# Side-chain changes in a minibinder for holo-[acyl-carrier-protein] synthase

## The starting complex

The starting design was a 69-residue helical minibinder directed at holo-[acyl-carrier-protein] synthase from Microbacterium. All structures and binding effects described here came from computation rather than measurement.

Target sequence: MIIGIGVDMVDIERFEGQIARSPRLMERLFTAHERALPLRSLAARYAAKESLIKALGGSDGVRWQEIEVPRLGERNAPQFVITGDTAATLEARGIAHSHLSLSHDGGLALAYTILESA

Starting binder sequence: NKDKIDDFMTDTDMMFALWDLMDKLGLDEDDDIFNEVAAFFHSLSRRGKVRFLRFLREMVDIKEFLENQ

Computed backbone of the complex, before any changes:
């Protein structure tokens, strides 16, 4: 059963400008693995994490550092790796599966999240 | 106008405005406070978010006034 759906869209150039001015924010929003990626890839990951939060209906019990969208091979669908208190929050809400889709076009990054029960 | 907080801000602009104002108020030095304020902000309607950002801007202005020596 679908528990939640979230979508988020980010202007890549605007995101790059904002995040470049905020090194502390870079460390709060992204894991060490994610921070090694190009800024445009971080825009997509920001959109992904916001789409997840929208699918949850808020970010209570959610920690940004406990959500990772790892770089996978070209044929692999993007996916969340969720750990710690955030994983416990999802489990407590009956969420068993998360689905993520990412797209780039026209200078925008889009992320779409579906959360399902068992 | 370039610092205007209104209902036409994008979602991303609102979040970055929140984080900028929190930094100016010293509210982002503790991870728990940072996450709790973000969770509170995410729980607000769009109009509630605008009102909260305007409130934080006022707090920054007051802080700067009091520290102007």
């Amino acid at each position: 059963m679908i528990i939640g759906i979230g979508v988020d869209m980010v202007d890549i150039e605007r995101f790059e400008g904002q995040i470049a001015r905020s090194p502390r924010l870079m460390e709060r929003l992204f894991t060490a693995h994610e921070r090694a990626l190009p800024l445009r890839s971080l825009a997509a990951r920001y959109a992904a994490k916001e789409s997840l939060i929208k699918a949850l209906g808020g970010s209570d019990g959610v920690r940004w550092q406990e959500i990772e969208v790892p770089r996978l091979g070209e044929r692999n669908a993007p996916q969340f790796v969720i750990t710690g208190d955030t994983a416990a929050t999802l489990e407590a809400r009956g969420i068993a599966h998360s689905h993520l889709s990412l797209s780039h076009d026209g200078g925008l990054a889009l992320a779409y999240t579906i959360l399902e029960s068992a | 106008n370039k610092d205007k907080i209104d209902d036409f801000m994008t979602d991303t602009d609102m979040m970055f405005a929140l984080w900028d104002l929190m930094d100016k108020l010293g509210l982002d030095e503790d991870d728990d406070i940072f996450n709790e304020v973000a969770a509170f902000f995410h729980s607000l309607s769009r109009r509630g978010k605008v009102r909260f950002l305007r409130f934080l801007r006022e707090m920054v202005d007051i802080k700067e006034f009091l520290e102007n020596q």

On the binder's first helix, F16 lay against target F15, Q18, I19, L25 and Y46, and W19 against target L25, L29, Y46 and W64. On the second helix, F34 met target L25 and R28, while H42 hydrogen-bonded to target E50 and S59. Salt bridges joined binder D11 to target K54, D13 to target R14, D23 and D28 to target R24, D31 to target R28, and D32 to target R63.

Each variant was built on the best design up to that point, the current lead, and compared with it.

## The second helix near target W64

The modeled complex suggested that A38T, in the binder's second helix, tightened binding relative to the starting design. Alanine had only grazed target S59, whereas threonine lightly touched target W64 as well. The larger side chain may have filled a little more space, although such faint contacts explain the gain only in part. A38T was carried forward.

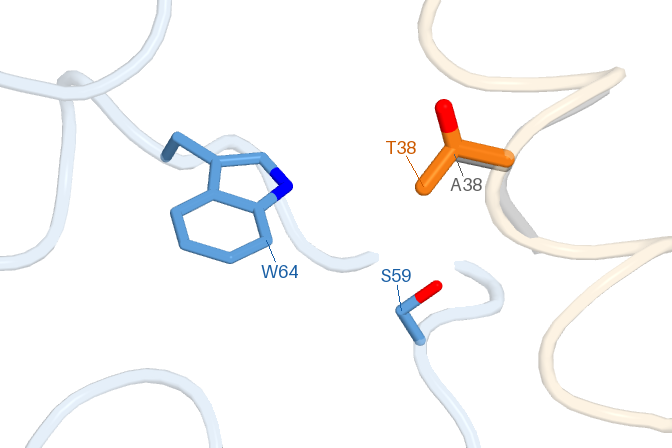
A38T beside target S59 and W64, with the old side chain in gray, the new one in orange and target residues in blue. Only one of the repeated predictions is pictured each time, with dashes for its possible hydrogen bonds; the text follows the consensus of the predictions, so the two can differ.

## The first helix and its surroundings

The binder carrying D13Y was predicted to underperform the current lead. Aspartate had rested against target R14, formed a salt bridge with it and hydrogen-bonded to target Q18. Tyrosine made only glancing contact with either. The likely cost was the loss of a charge pair and a hydrogen bond with no useful ring packing in return. D13 was retained.

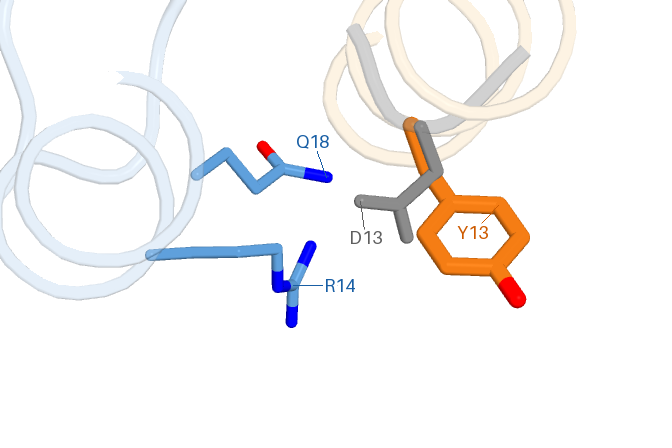
D13Y with target R14 and Q18.

Predicted binding with T12Q improved. Threonine had only brushed the target, but the longer glutamine lay against target V10 and D11 and hydrogen-bonded to the backbone of that D11 and to target Q18. Its reach and amide group appeared well suited to the edge of a target strand. Elsewhere, binder D11 no longer sat close to the like-charged target D8, and binder E29, F34 and N35 gained contacts with target R28, L29 and R63, respectively. Binder F16 lost target I19, and A39 lost target D60. This variant became the current lead.

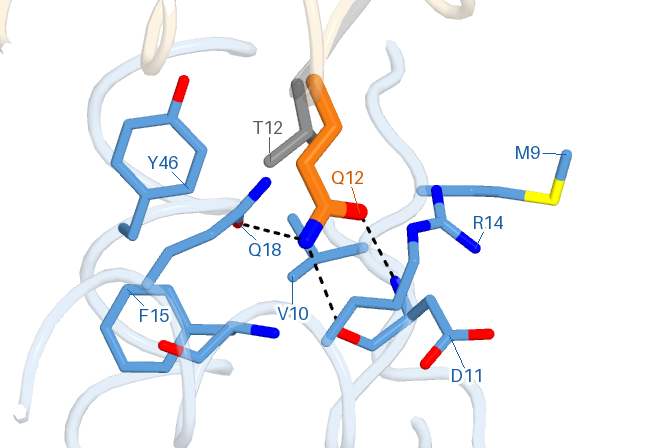
T12Q among target residues including V10, D11 and Q18.

The F16L variant was computed to bind less tightly than the current lead. Phenylalanine had spanned target F15, Q18, L25 and Y46, of which leucine kept only Q18. Binder Q12 and D13 also lost their hydrogen bonds to target Q18. In this background, leucine seemed to give up packing without supplying a replacement, and new second-helix contacts with target W64 and Q65 evidently did not compensate. The change was dropped.

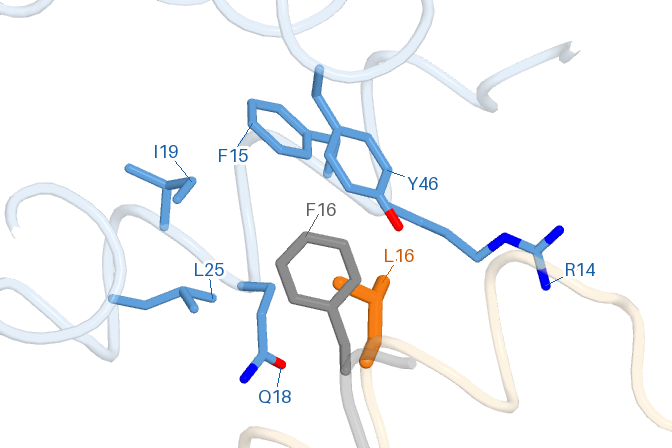
F16L with nearby target residues including F15, Q18, L25 and Y46.

## The surface around target L25 and R28

Together, W19F in the first helix and D31A in the second amounted to a predicted improvement. The smaller ring at position 19 kept target L25, L29 and Y46, added Q18 and gave up W64, which binder F34 now contacted. Alanine at position 31 rested on target R28, replacing salt bridges to target R28 and R63. Binder F16 shifted from target L25 toward R14, and D23 settled against target S22, while Q12 and D13 lost their hydrogen bonds to target Q18. The aromatic rings may have fitted together better, but neither change was tested alone, so the credit could not be divided. Both entered the current lead.

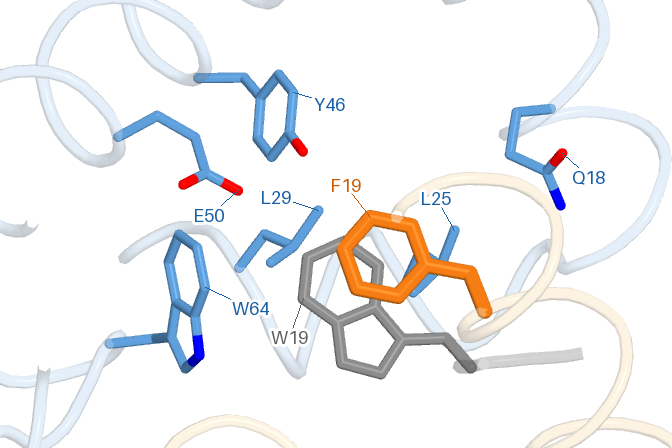
W19F with surrounding target residues including Q18, L25, L29, Y46 and W64.

F16D was expected to leave affinity for the target intact. The ring's packing against target R14, F15, Q18 and Y46 gave way to a salt bridge with R14. Binder D20 also gained a hydrogen bond to target Q18 and a salt bridge to target R21, although binder D11 again approached target D8. These polar gains may have offset the missing ring in a way leucine could not, though leucine had been tested on an earlier lead. F16 stayed in place.

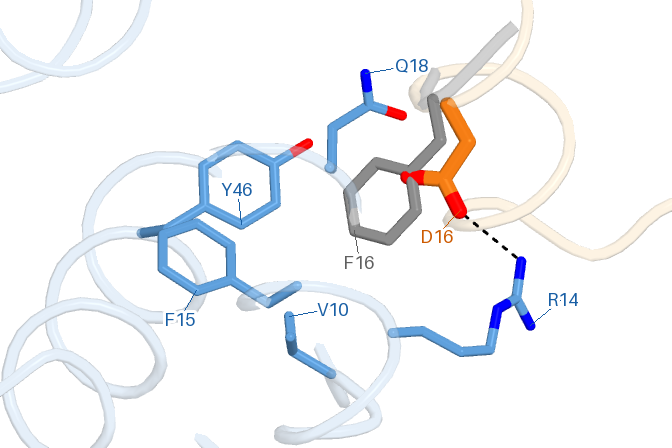
F16D near target R14, F15, Q18 and Y46.

The modeled complex suggested that F34Y, in the second helix, loosened binding by a large margin. Phenylalanine had nestled among target L25, R28, L29 and W64. Tyrosine kept R28 and W64 but lost both leucines, and binder H42 lost its contact with target W64. A hydroxyl group is costly to bury without a hydrogen-bond partner, and it probably displaced the ring from this hydrophobic site. F34 was kept.

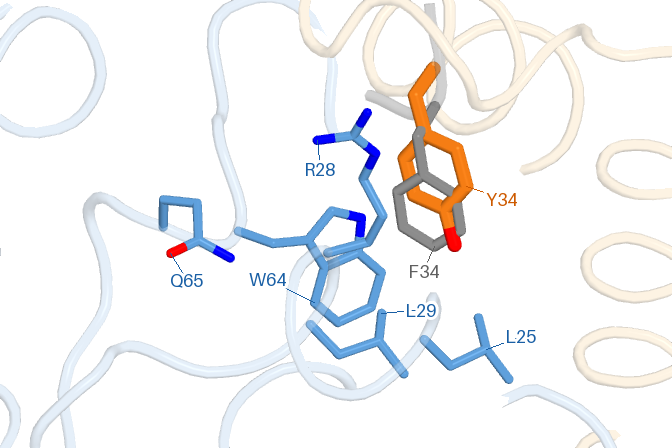
F34Y among target residues including L25, R28, L29 and W64.

## The first helix from target R14 to S22

The binder carrying both F16D and D23S was predicted to match the current lead. D16 again paired with target R14 and this time also lay against target Q18. The bonds from binder D20 to target Q18 and R21 returned, as did the close approach of binder D11 to target D8. Serine at position 23 only skimmed target S22, where aspartate had packed. Gains and losses appeared to balance, and neither change was adopted.

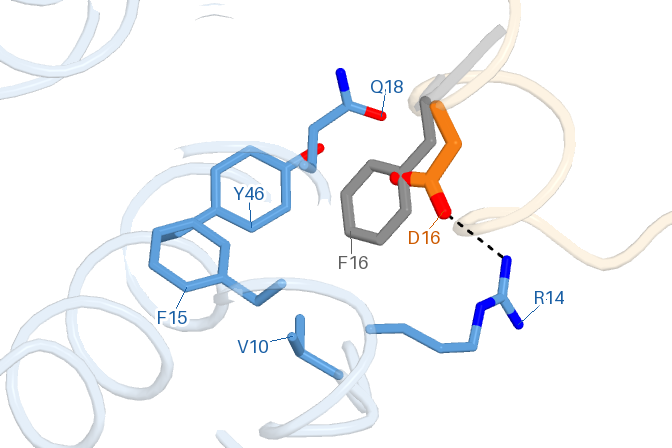
F16D, from the variant that also carried D23S, near target R14, F15, Q18 and Y46.

Predicted binding with D23S alone held. Serine traded the aspartate's packing on target S22 for faint contact with target R21 and S22. This suggested that neither the charge nor the packing at position 23 contributed much in the current lead, which remained unchanged.

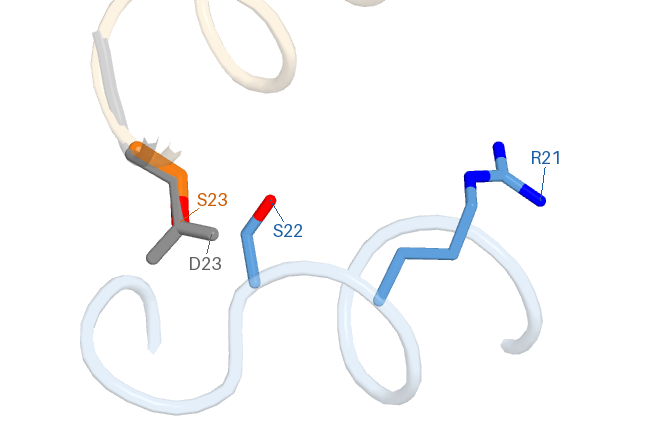
D23S beside target R21 and S22.

## The second and third helices

The R47K variant was computed to bind about as tightly as the current lead. Neither arginine nor lysine at this third-helix position made lasting contact with the target, and the positive charge was conserved. The change was not kept.

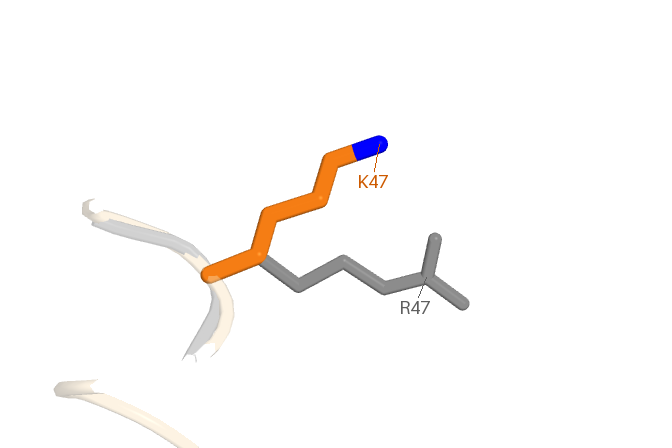
R47K, with no target residue near enough to be drawn.

Combining F40K in the second helix with R51A in the third was a neutral step in the predictions. Neither position engaged the target before or after, which probably explains why such different side chains were tolerated. The current lead stood.

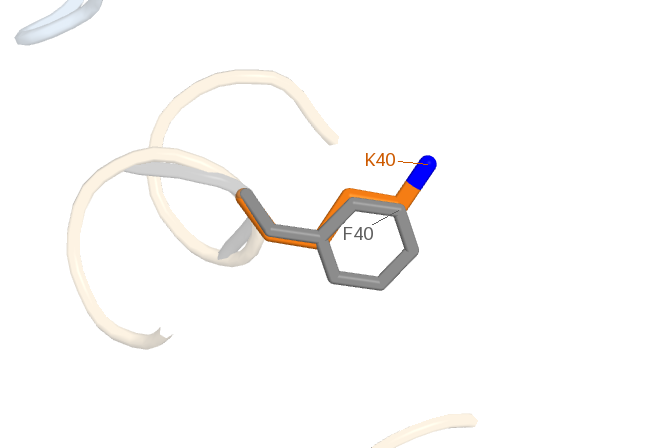
F40K, from the variant that also carried R51A, with no target residue close enough to show.

F41L was expected to preserve affinity. Although next to the interface residue H42, this second-helix position had no stable target contact as either phenylalanine or leucine. Binder D20 picked up its bonds to target Q18 and R21 without a predicted benefit, so those bonds alone did not appear decisive. F41 was retained.

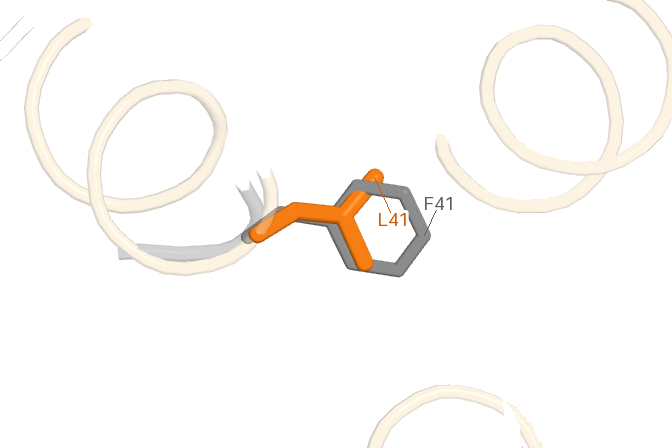
F41L, with no target residue within drawing range.

## The interface rim and the N-terminus

The modeled complex suggested that D23Q with A31P left binding unchanged. Glutamine kept the packing on target S22 and added hydrogen bonds to that serine and to the backbone of target R21. Proline, near the start of the second helix, rested on target R28 as alanine had. Hydrogen bonds at an interface edge compete with water, which may explain the lack of a net gain. The pair was not carried forward.

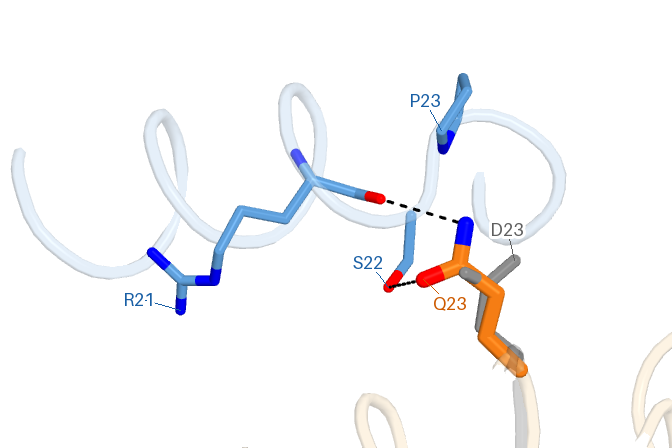
D23Q, from the variant that also carried A31P, beside target R21, S22 and P23.

The binder carrying K4V was predicted to perform on a par with the current lead. This loop position near the N-terminus had no persistent target contact with either side chain, so removing the charge presumably mattered little to the interface. K4 was left in place.

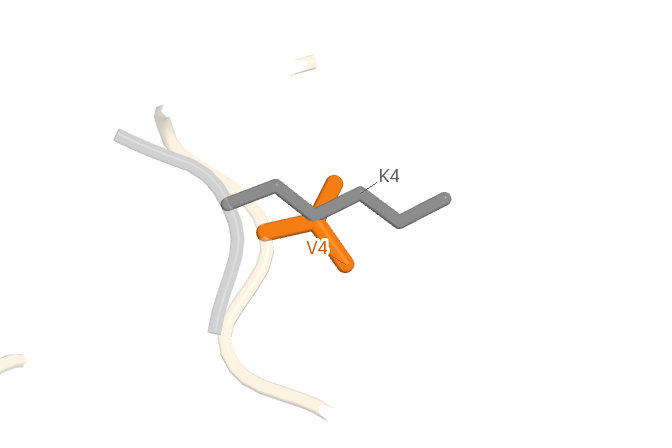
K4V, with no target residue close enough to appear.

## The first helix and the following loop

Predicted binding with F16D and F40K together held steady. D16 replaced the ring's broad packing with a salt bridge to target R14 and contact with target Q18, while K40 stayed clear of the target. As in the earlier F16D variants, binder D20 engaged target Q18 and R21, and binder D11 neared target D8. The same trade of packing for polar contacts seemed to apply, and the current lead was kept.

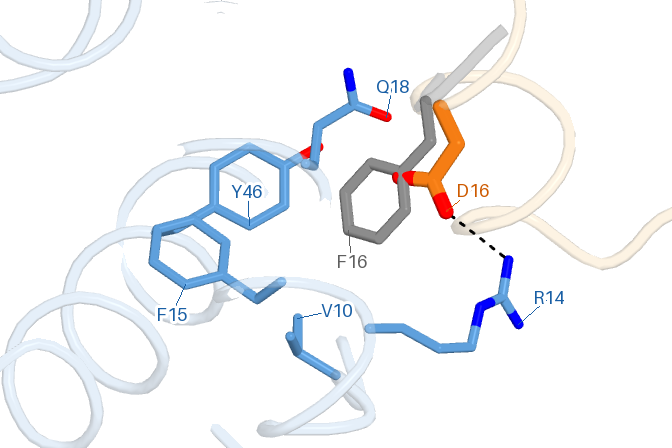
F16D, from the variant that also carried F40K, with target R14, F15, Q18 and Y46.

The variant combining F19Q and E29L was computed to bind less tightly than the current lead. Glutamine hydrogen-bonded to target Q18 and Y46 and still touched L25, but it lost the ring's packing on target Q18, L29 and Y46. In the loop, leucine preserved the glutamate's packing on target R24 and its backbone hydrogen bond to target R28. Binder F34 and T38 lost their packing and hydrogen bond, respectively, with target W64, and D23 lost target S22. New polar contacts from binder F16's backbone and D20 evidently fell short. A weakened hydrophobic cluster at position 19 was the likelier cause, although E29L also removed a charge near target arginines and was not tested separately. Both changes were discarded.

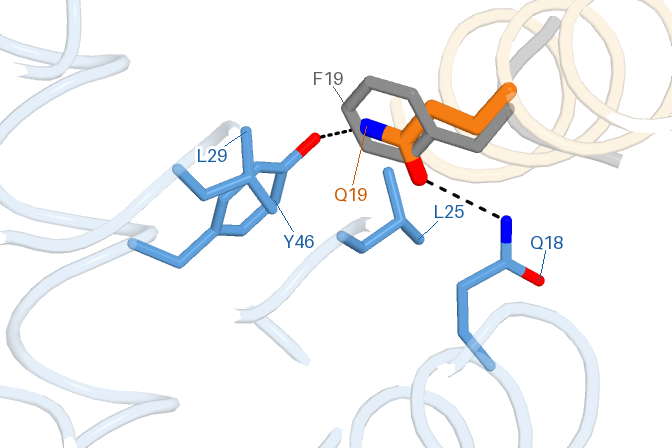
F19Q, from the variant that also carried E29L, among target Q18, L25, L29 and Y46.

For D23T with D30E, the predicted effect was neutral. Threonine lay against target S22 and added a hydrogen bond to it, while loop position 30 only grazed target R28 with either acid. Binder D20 gained a salt bridge to target R21, and A31 lost contact with target R28. These peripheral shifts apparently mattered little, and neither change was adopted.

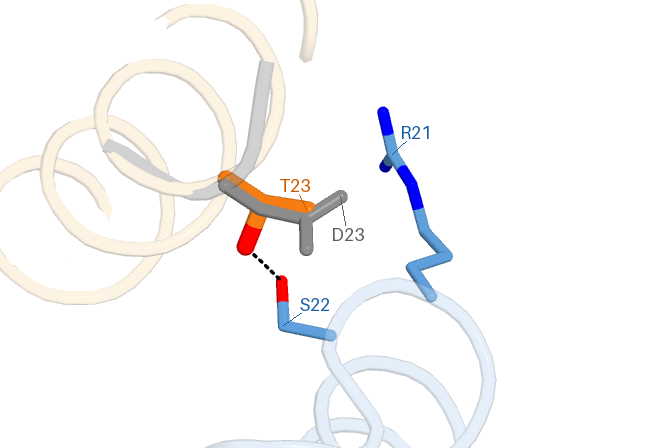
D23T, from the variant that also carried D30E, next to target R21 and S22.

## The final design and the target's preferences

The best design carried T12Q, W19F, D31A and A38T. It was predicted to bind far better than the starting design, and its interface was modeled with confidence.

Final binder sequence: NKDKIDDFMTDQDMMFALFDLMDKLGLDEDADIFNEVTAFFHSLSRRGKVRFLRFLREMVDIKEFLENQ

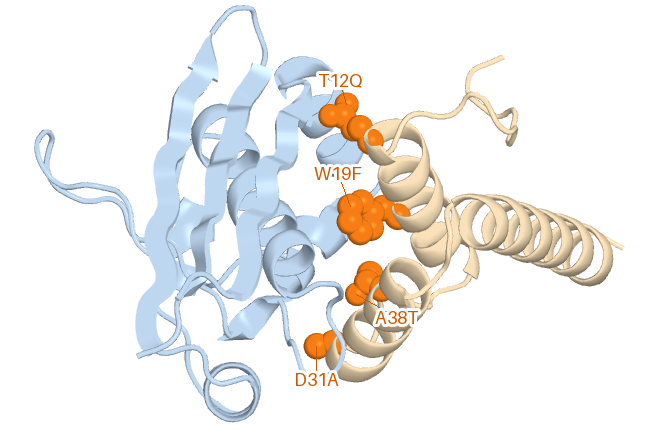
The whole final complex, with the target in pale blue, the binder in pale orange and side chains that differ from the start as orange spheres.

The predictions favored a hydrophobic center, with phenylalanines at binder positions 19 and 34 covering target L25, L29, Y46 and W64. Around it they favored threonine at 38, which in the final model hydrogen-bonded to target W64, glutamine at 12 to reach the backbone of target D11, and aspartate at 13 to pair with target R14. Position 16 accepted either a phenylalanine that packed broadly or an aspartate that paired with target R14. Alanine at 31 was favored only in combination with W19F. Binder D28, N35 and H42 supplied further polar contacts, to target R24, Q65 and E50 respectively, but were never varied.

Position 23 tolerated several polar side chains, and the changes tried at 4, 30, 40, 41, 47 and 51 offered no predicted gain. The predictions argued most strongly against tyrosine at 34, and also against tyrosine at 13, leucine at 16 and the pairing of glutamine at 19 with leucine at 29. Overall, they favored preserving aromatic packing on the target's leucines over adding hydrogen bonds at the rim.